Our target was an acetyltransferase of the GNAT family from Actinomycetes. The site lay along its N-terminal strand and a neighbouring helix, with the C-terminal tail close by.

Target sequence: MHLEMTLIDSAAQSARWVQKPFGNTRGFNPNWWVGSAKSPAVWCSVTDAAMGEVARAQVKTRSLVGVAYPTRRVPVGGATEIHLLEVREDLRRGCRGIGRAVVAMLEEAFPGPLLALSLDATSDGFWRRLGWNEHDHEDAAGRRAEGARPPANLFESVRS

Starting nanobody: QVKLQESGGGLVQPGESLTLSCAVSVRNFIARRMGWYRQAPGKQREMVASITISGFRIYLDSVKGRFTVSRDNTKNTVKLQMNSLKPEDTAIYYCNAAINLGGERNQYWGQGTQVTVSS

A model of the two together, with the target as the first chain:
């Protein structure tokens, strides 16, 4: 498996207010890969010579995602967040390790630490298997005491 | 200390090729990423291509298929093969290395080499 990452310049998009850095490719969620010029991002395409485009990522380099997580300090100017990460649907089975490889590429491409917000138990498992540090939302204890749905978990890359 | 020395820039016609090279001098070398940035007049500096310590290559979309980044660990160099050059590739090209030194992640830059593609 020989992966390459391509950084897609969002300024090359034709629409000023809406950014659509990718075409509709089978096996990727057609509704995820749209952004706003008011929330700039680095859009990443990952390709394999034999399989073509295998994964996508959106990285925000000035994110405030960690503000509600008291065990995590957000730096001045914001943090680096992996906001979206998707492996092509047909490649998610069989433990190919594409998601792990993409995260490793992102850790090398961007100064750390990286943050990721996990919205469900499946993605929680992914980040935990990578060994990332897990942070509780400031409201998590209160929501658990009330029997409410807990807020999303924040994960932080391990400093090398 | 860390020293980066670029070479290979010049004036070429559209469609021609150039090879940029950068020699990286550092004691106890550990570069997590090496690569090339460029800056055209009136524009911000942008990443063109880089190669990570794991051997993965990262390219700007507009140069993919035309440019190839490589590193030679024997000579401690990073190279950029630039094919099918276009006037829009005209810029000062900077070698960059991301190195963990003294427990900190630092970036180091060369002095830059001019590439001019004149129609």
């Amino acid at each position: 498996m020989h992966l390459e990452m391509t950084l897609i310049d969002s300024a090359a998009q034709s629409a000023r207010w809406v950014q659509k850095p990718f075409g509709n490719t089978r096996g990727f969620n057609p509704n995820w890969w749209v952004g706003s010029a008011k929330s700039p991002a680095v859009w990443c395409s990952v390709t394999d010579a034999a399989m073509g485009e295998v994964a996508r990522a959106q990285v925000k380099t000035r994110s405030l995602v960690g503000v509600a997580y008291p065990t995590r300090r957000v730096p001045v100017g914001g943090a680096t967040e992996i906001h979206l990460l998707e492996v092509r649907e047909d490649l998610r089975r069989g433990c190919r390790g594409i998601g792990r490889a993409v995260v490793a590429m992102l850790e090398e491409a961007f100064p750390g630490p990286l943050l990721a917000l996990s919205l469900d138990a499946t993605s929680d498992g992914f980040w935990r298997r990578l060994g990332w540090n897990e942070h509780d939302h400031e409201d998590a204890a209160g929501r658990r005491a009330e029997g409410a749905r807990p807020p999303a978990n924040l994960f932080e890359s391990v400093r090398s | 200390q860390v020293k980066l020395q670029e070479s290979g820039g010049g004036l070429v016609q559209p469609g021609e090729s150039l090879t940029l090279s950068c020699a990286v001098s550092v004691r106890n070398f550990i570069a997590r990423r090496m690569g090339w940035y460029r800056q055209a007049p009136g524009k911000q500096r942008e990443m063109v291509a880089s190669i990570t310590i794991s051997g993965f290559r990262i390219y700007l979309d507009s140069v993919k298929g035309r440019f190839t980044v490589s590193r030679d660990n024997t000579k401690n160099t990073v190279k950029l093969q630039m094919n099918s050059l276009k006037p829009e590739d005209t810029a000062i090209y900077y070698c960059n290395a991301a190195i963990n030194l003294g427990g900190e992640r630092n970036q180091y830059w060369g002095q830059g080499t001019q590439v001019t593609v004149s129609s």

Every structure and outcome here was computed, with no affinity measurement behind it. Numbering runs sequentially along each chain, without an antibody scheme.

At the start, the binder's Arg57, Tyr59 and Asp61 formed backbone hydrogen bonds with the target strand at Met5 and Leu7, and binder Lys64 hydrogen-bonded to target Thr6. In CDR2, Thr52 rested against target Glu108, Phe56 against target Met105, and Ile58 against target Leu7 and Ala109. From CDR3, Arg105 hydrogen-bonded to target Ser160. Each mutant was made from, and compared with, the best design so far, which I'll call the parent sequence.

## Mutant 1: F56S

F56S left predicted affinity about where it was. In CDR2, the small serine still contacted target Met105, as the phenylalanine had, and binder Arg105 gained a hydrogen bond to the backbone of target Glu107. The ring apparently was dispensable in this setting, but the edit was not kept.

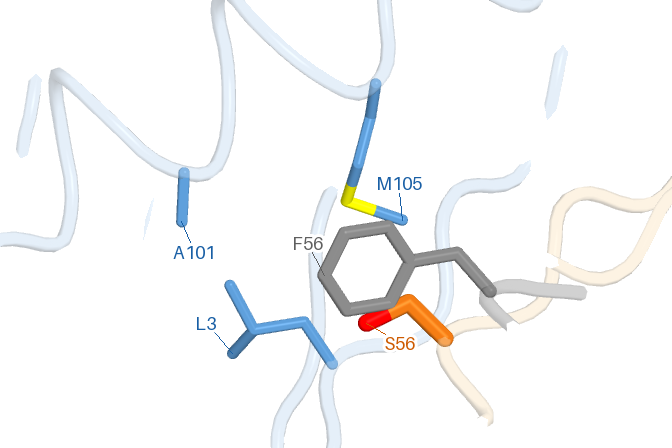
F56S near target Leu3, Ala101 and Met105, with the old side chain gray, the new one orange and target residues blue. Dashes in these pictures mark polar contacts in a single prediction; the discussion ignores those that don't recur across predictions.

## Mutant 2: R57F+Y59R

R57F+Y59R came out level in the prediction. Both CDR2 positions kept their backbone bonds to the target strand. Phe57 now lay against target Glu4, and Arg59 replaced the tyrosine's packing there with a salt bridge. Binder Arg33 also gained a salt bridge to target Glu108. The new contacts brought no net benefit, and the parent sequence stayed.

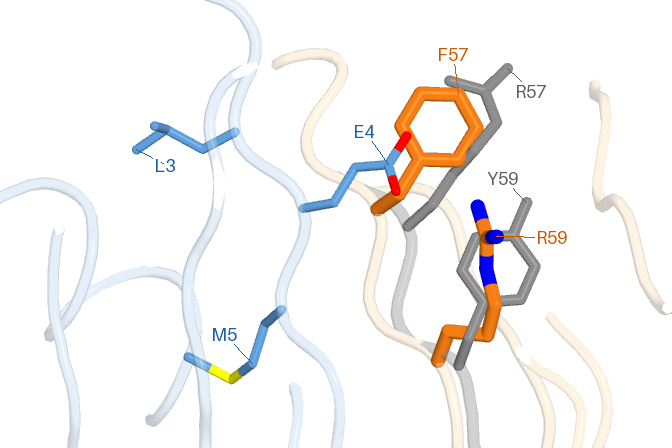
R57F+Y59R beside target Leu3, Glu4 and Met5.

## Mutant 3: R32K

With R32K, the prediction hardly moved. This CDR1 arginine had only grazed target Glu108 and Ser160, and the lysine grazed Ser160 alone. Keeping the charge at such a marginal contact probably changed little, and the edit was dropped.

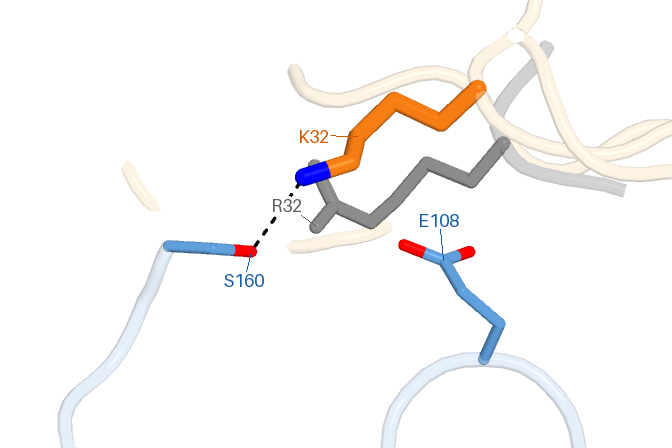
R32K with target Glu108 and Ser160.

## Mutant 4: T52V+R57K

T52V+R57K increased predicted affinity. Valine, shaped like threonine but with a methyl in place of the hydroxyl, still leaned on target Glu108. Lys57 kept the backbone bond to target Met5, and binder Arg33 gained a salt bridge with target Glu108. That bridge had also appeared in mutant 2 without benefit, so it was hardly a full explanation. Neither edit could be credited alone, and both entered the parent sequence.

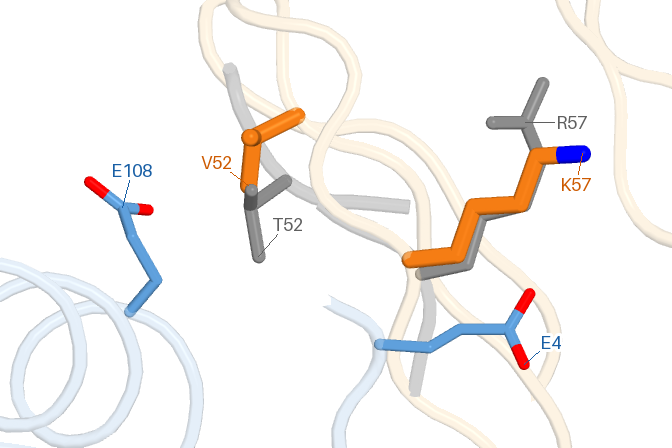
T52V+R57K with target Glu4 and Glu108.

## Mutant 5: R32N

R32N made no appreciable difference to predicted affinity. In the new parent sequence, binder Arg32 formed a salt bridge with target Glu108, whereas asparagine made no lasting contact. Binder Arg105 picked up a bridge to that same glutamate, which may have compensated. Arg32 was retained.

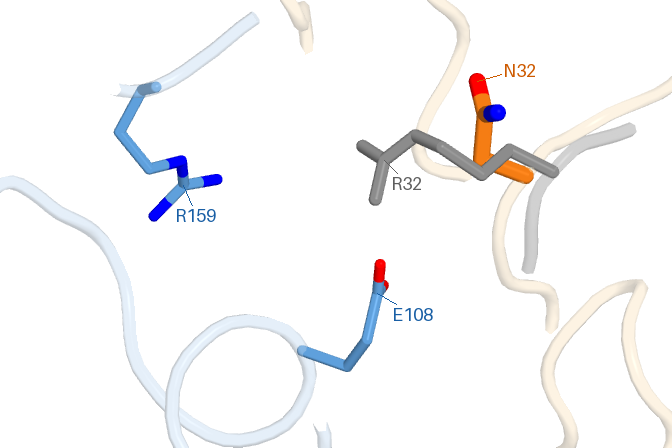
R32N near target Glu108 and Arg159.

## Mutant 6: R105L

R105L came out behind in the prediction and was discarded. The CDR3 arginine had lain against target Arg159, so you might have expected removing a like charge to help. But leucine only brushed that residue, and binder Arg33 lost its salt bridge to target Glu108. Those losses plausibly outweighed any relief from repulsion.

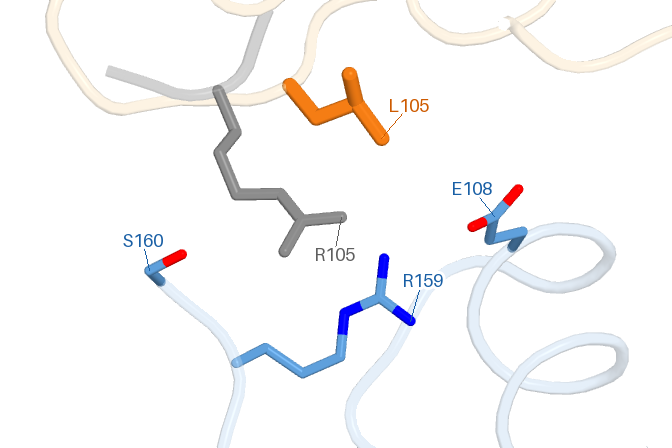
R105L with target Glu108, Arg159 and Ser160.

## Mutant 7: I58V

Predicted affinity decreased sharply with I58V. The binder's isoleucine had nestled against target Met5, Leu7 and Ala109, spanning strand and helix. Valine is one carbon smaller and may have underfilled this hydrophobic patch, although the mutant could not be placed reliably enough to tell. Ile58 stayed.

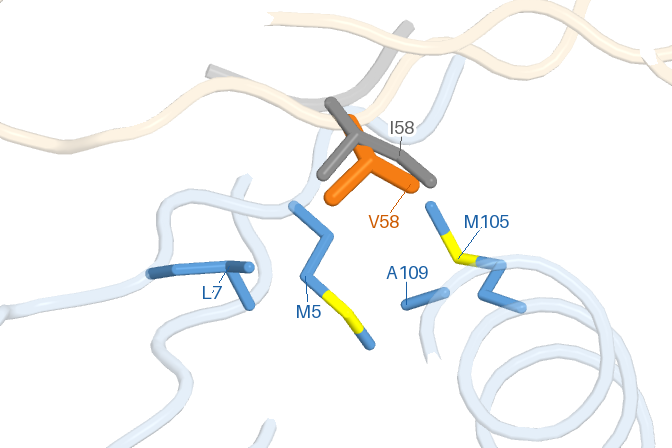
I58V among target Met5, Leu7, Met105 and Ala109.

## Mutant 8: F56Y

F56Y fell far behind in the prediction and was dropped. Binder Phe56 had contacted target Met105, but with tyrosine no dependable arrangement of the complex emerged. Since serine had been tolerated in the starting design, polarity alone was an unlikely cause. Perhaps a hydroxyl at the tip of a long, rigid ring reached somewhere it could not fit.

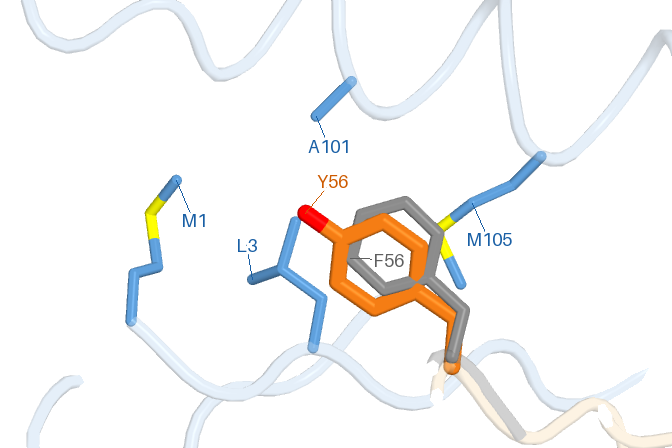
F56Y near target Met1, Leu3, Ala101 and Met105.

## Mutant 9: V52L

V52L produced a large increase in predicted affinity. Valine had contacted target Glu108, while leucine reached target Met105 as well. Its CDR2 neighbours gained too: Phe56 met target Leu3, Lys57 added a backbone bond to that same residue, and Ile58 met target Met105. The longer hydrophobic side chain seemed to fill space against the helix and help the loop pair further along the strand. This became the parent sequence.

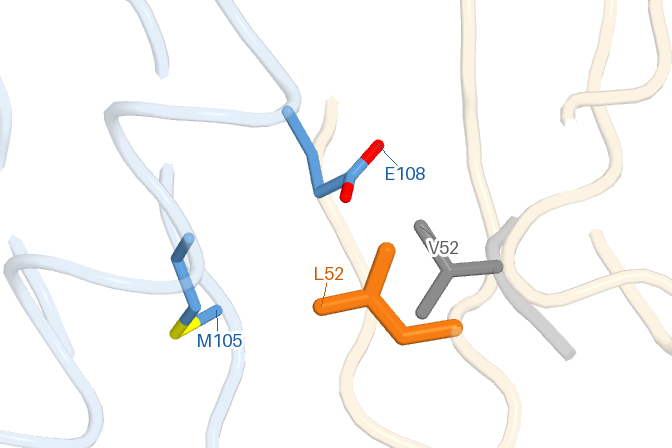
V52L beside target Met105 and Glu108.

## Mutant 10: K57R+G102D

K57R+G102D roughly tied with the parent sequence in the prediction. Arg57 preserved the backbone bonds to target Leu3 and Met5 and turned simple contact with target Glu4 into a salt bridge. In CDR3, position 102 had no persistent target contact before or after. Exposed salt bridges often barely repay the cost of shedding water, which may have applied here. Neither edit was kept.

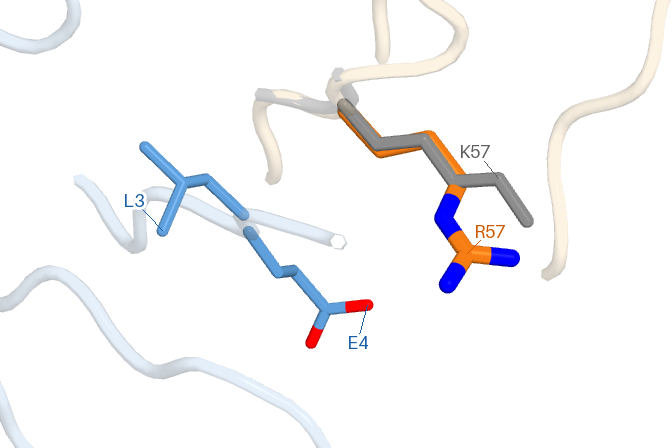
K57R with target Leu3 and Glu4.

## Mutant 11: F56E

With F56E, predicted affinity decreased steeply. By now the binder's ring lay against target Met1, Leu3 and Met105, a greasy surface that would presumably offer a carboxylate little in exchange for its water. The mutant's position on the target was too uncertain to confirm this, and Phe56 remained.

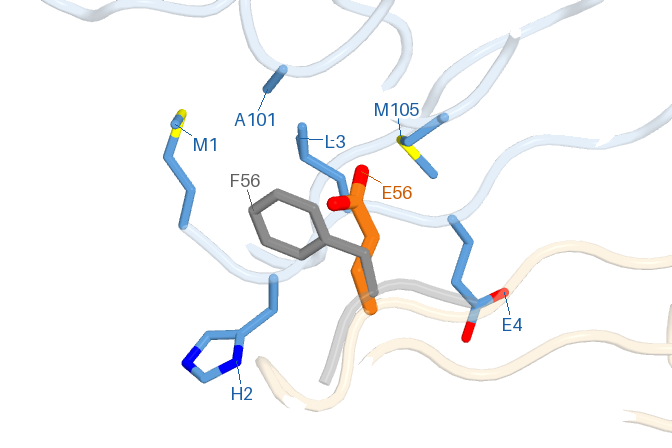
F56E laid onto the earlier design's pose, with target residues including Met1, Leu3 and Met105.

## Mutant 12: N106G

N106G left the prediction essentially unchanged and was not carried forward. Neither asparagine nor glycine at this CDR3 position engaged the target consistently, so there was probably little to lose or gain.

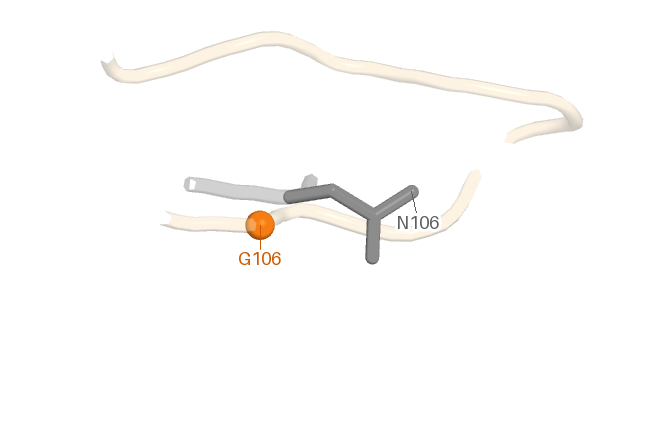
N106G, with no target residue close enough to draw.

## Mutant 13: I58L

I58L came out far behind in the prediction. Isoleucine had touched target Met5, Leu7, Met105 and Ala109, while the leucine mutant gave no trustworthy placement. Leucine has the same size but branches differently. Together with the valine result, this suggested that the patch needed both the bulk and the shape of isoleucine, which stayed.

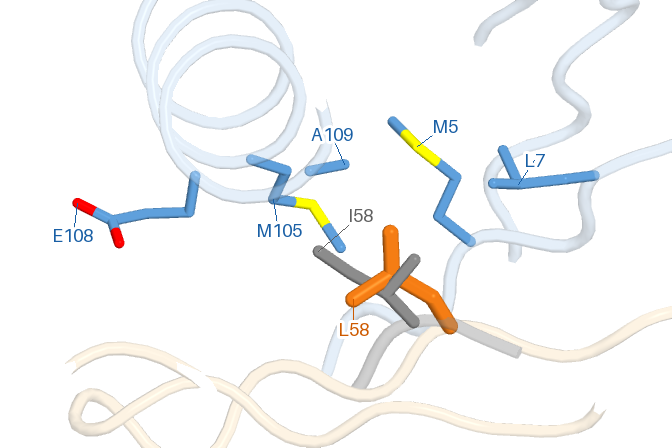
I58L among target Met5, Leu7, Met105, Glu108 and Ala109.

## Mutant 14: K57R+N96S

Predicted affinity held steady with K57R+N96S. Arg57 again kept the backbone bonds to target Leu3 and Met5, this time without the contact to target Glu4. Binder position 96 found no regular partner on the target either way. The backbone at 57 seemed to matter more than the choice of side chain, and the parent sequence stood.

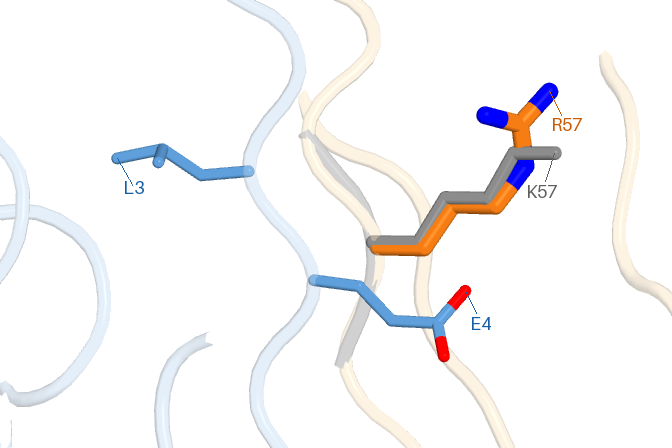
K57R alongside target Leu3 and Glu4.

## Mutant 15: E104H

E104H finished neither ahead nor behind in the prediction. It removed a negative charge from CDR3, but neither side chain held a stable contact with the target, which likely explained the indifference. The edit was set aside.

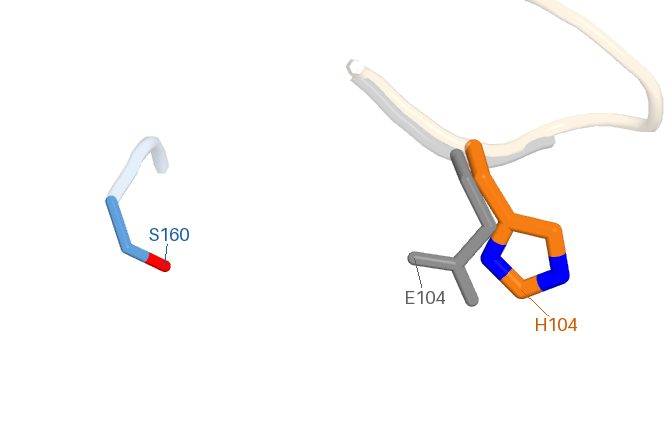
E104H near target Ser160.

## Mutant 16: R105F

R105F brought a large decrease in predicted affinity. The binder's arginine had rested against target Ser160, and phenylalanine settled against target Pro111 instead. As with leucine earlier, a hydrophobic group seemed a poor substitute for a long, charged one, though the contacts did not explain the size of the drop. Arg105 was retained.

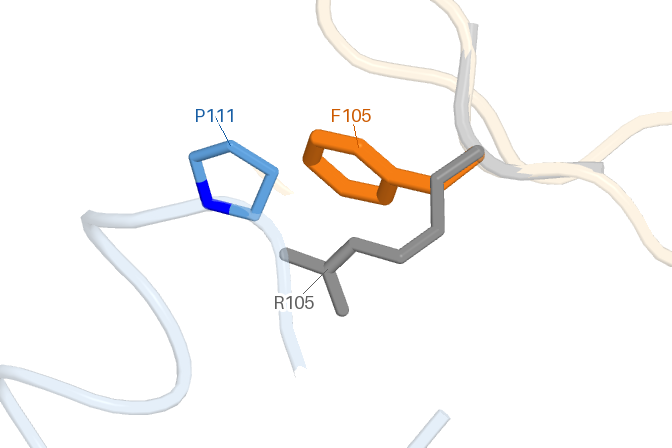
R105F near target Pro111, with the old binder laid onto the new pose.

## Mutant 17: A98N+R105T

A98N+R105T ended up behind in the prediction, and neither edit was kept. Binder Asn98 hydrogen-bonded to target Glu108, which alanine had only skimmed, but Thr105 lost the arginine's contact with target Ser160. The loss of arginine would fit the earlier results at 105, although this pair could not separate the two effects.

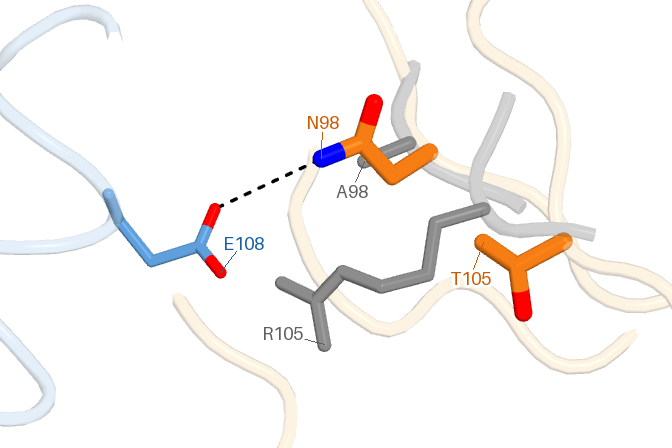
A98N+R105T near target Glu108, with the old binder laid onto the new pose.

## Mutant 18: S54N

S54N came out ahead in the prediction and was kept. Neither serine nor asparagine at this CDR2 position made sustained contact with the target, so the contacts did not explain the gain. An effect on the loop's own shape was one possibility.

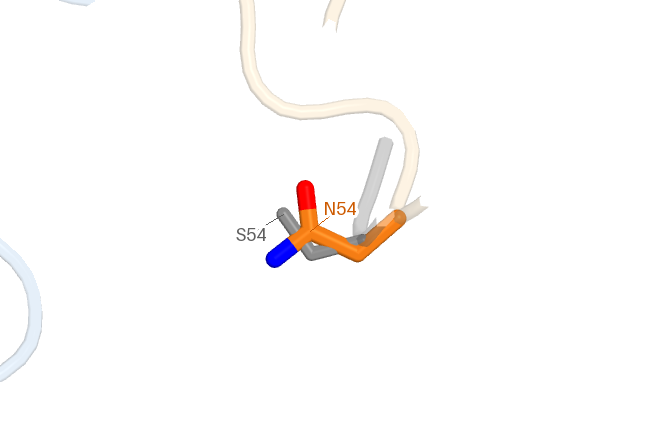
S54N, with no target residue near enough to draw.

## What the predictions favored

The best design was mutant 18, which carried T52L+S54N+R57K relative to the start. It came out far ahead of the starting nanobody in the prediction, with a confidently modelled interface.

Final sequence: QVKLQESGGGLVQPGESLTLSCAVSVRNFIARRMGWYRQAPGKQREMVASILINGFKIYLDSVKGRFTVSRDNTKNTVKLQMNSLKPEDTAIYYCNAAINLGGERNQYWGQGTQVTVSS

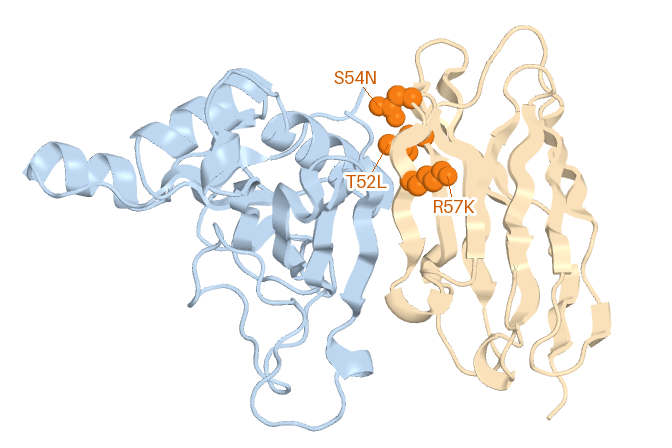
The whole final complex, with the target pale blue, the binder pale orange and the side chains of T52L+S54N+R57K as orange spheres.

So what did this target want? First, the predictions favored backbone pairing with its N-terminal strand. Binder Lys57, Tyr59 and Asp61 bonded along target Leu3, Met5 and Leu7, supported by binder Lys64 on target Thr6. Side chains at 57 and 59 appeared fairly forgiving, though they were only changed in paired edits.

Second, they favored closely fitted hydrophobic side chains in CDR2: leucine at 52 against target Met105 and Glu108, phenylalanine at 56 over the target's N-terminus and Met105, and isoleucine at 58 between strand and helix. Asparagine was preferred to serine at 54, for reasons that remained unclear.

Third, they favored positive charge near target Glu108, which ended up in salt bridges with binder Arg32, Arg33 and Arg105. Arg32 was replaceable when tested, but every mutant lacking Arg105 fell behind. The changes to avoid in the binder, by these predictions, were giving up that arginine for an uncharged residue, putting tyrosine or glutamate at 56, and swapping Ile58 even for valine or leucine.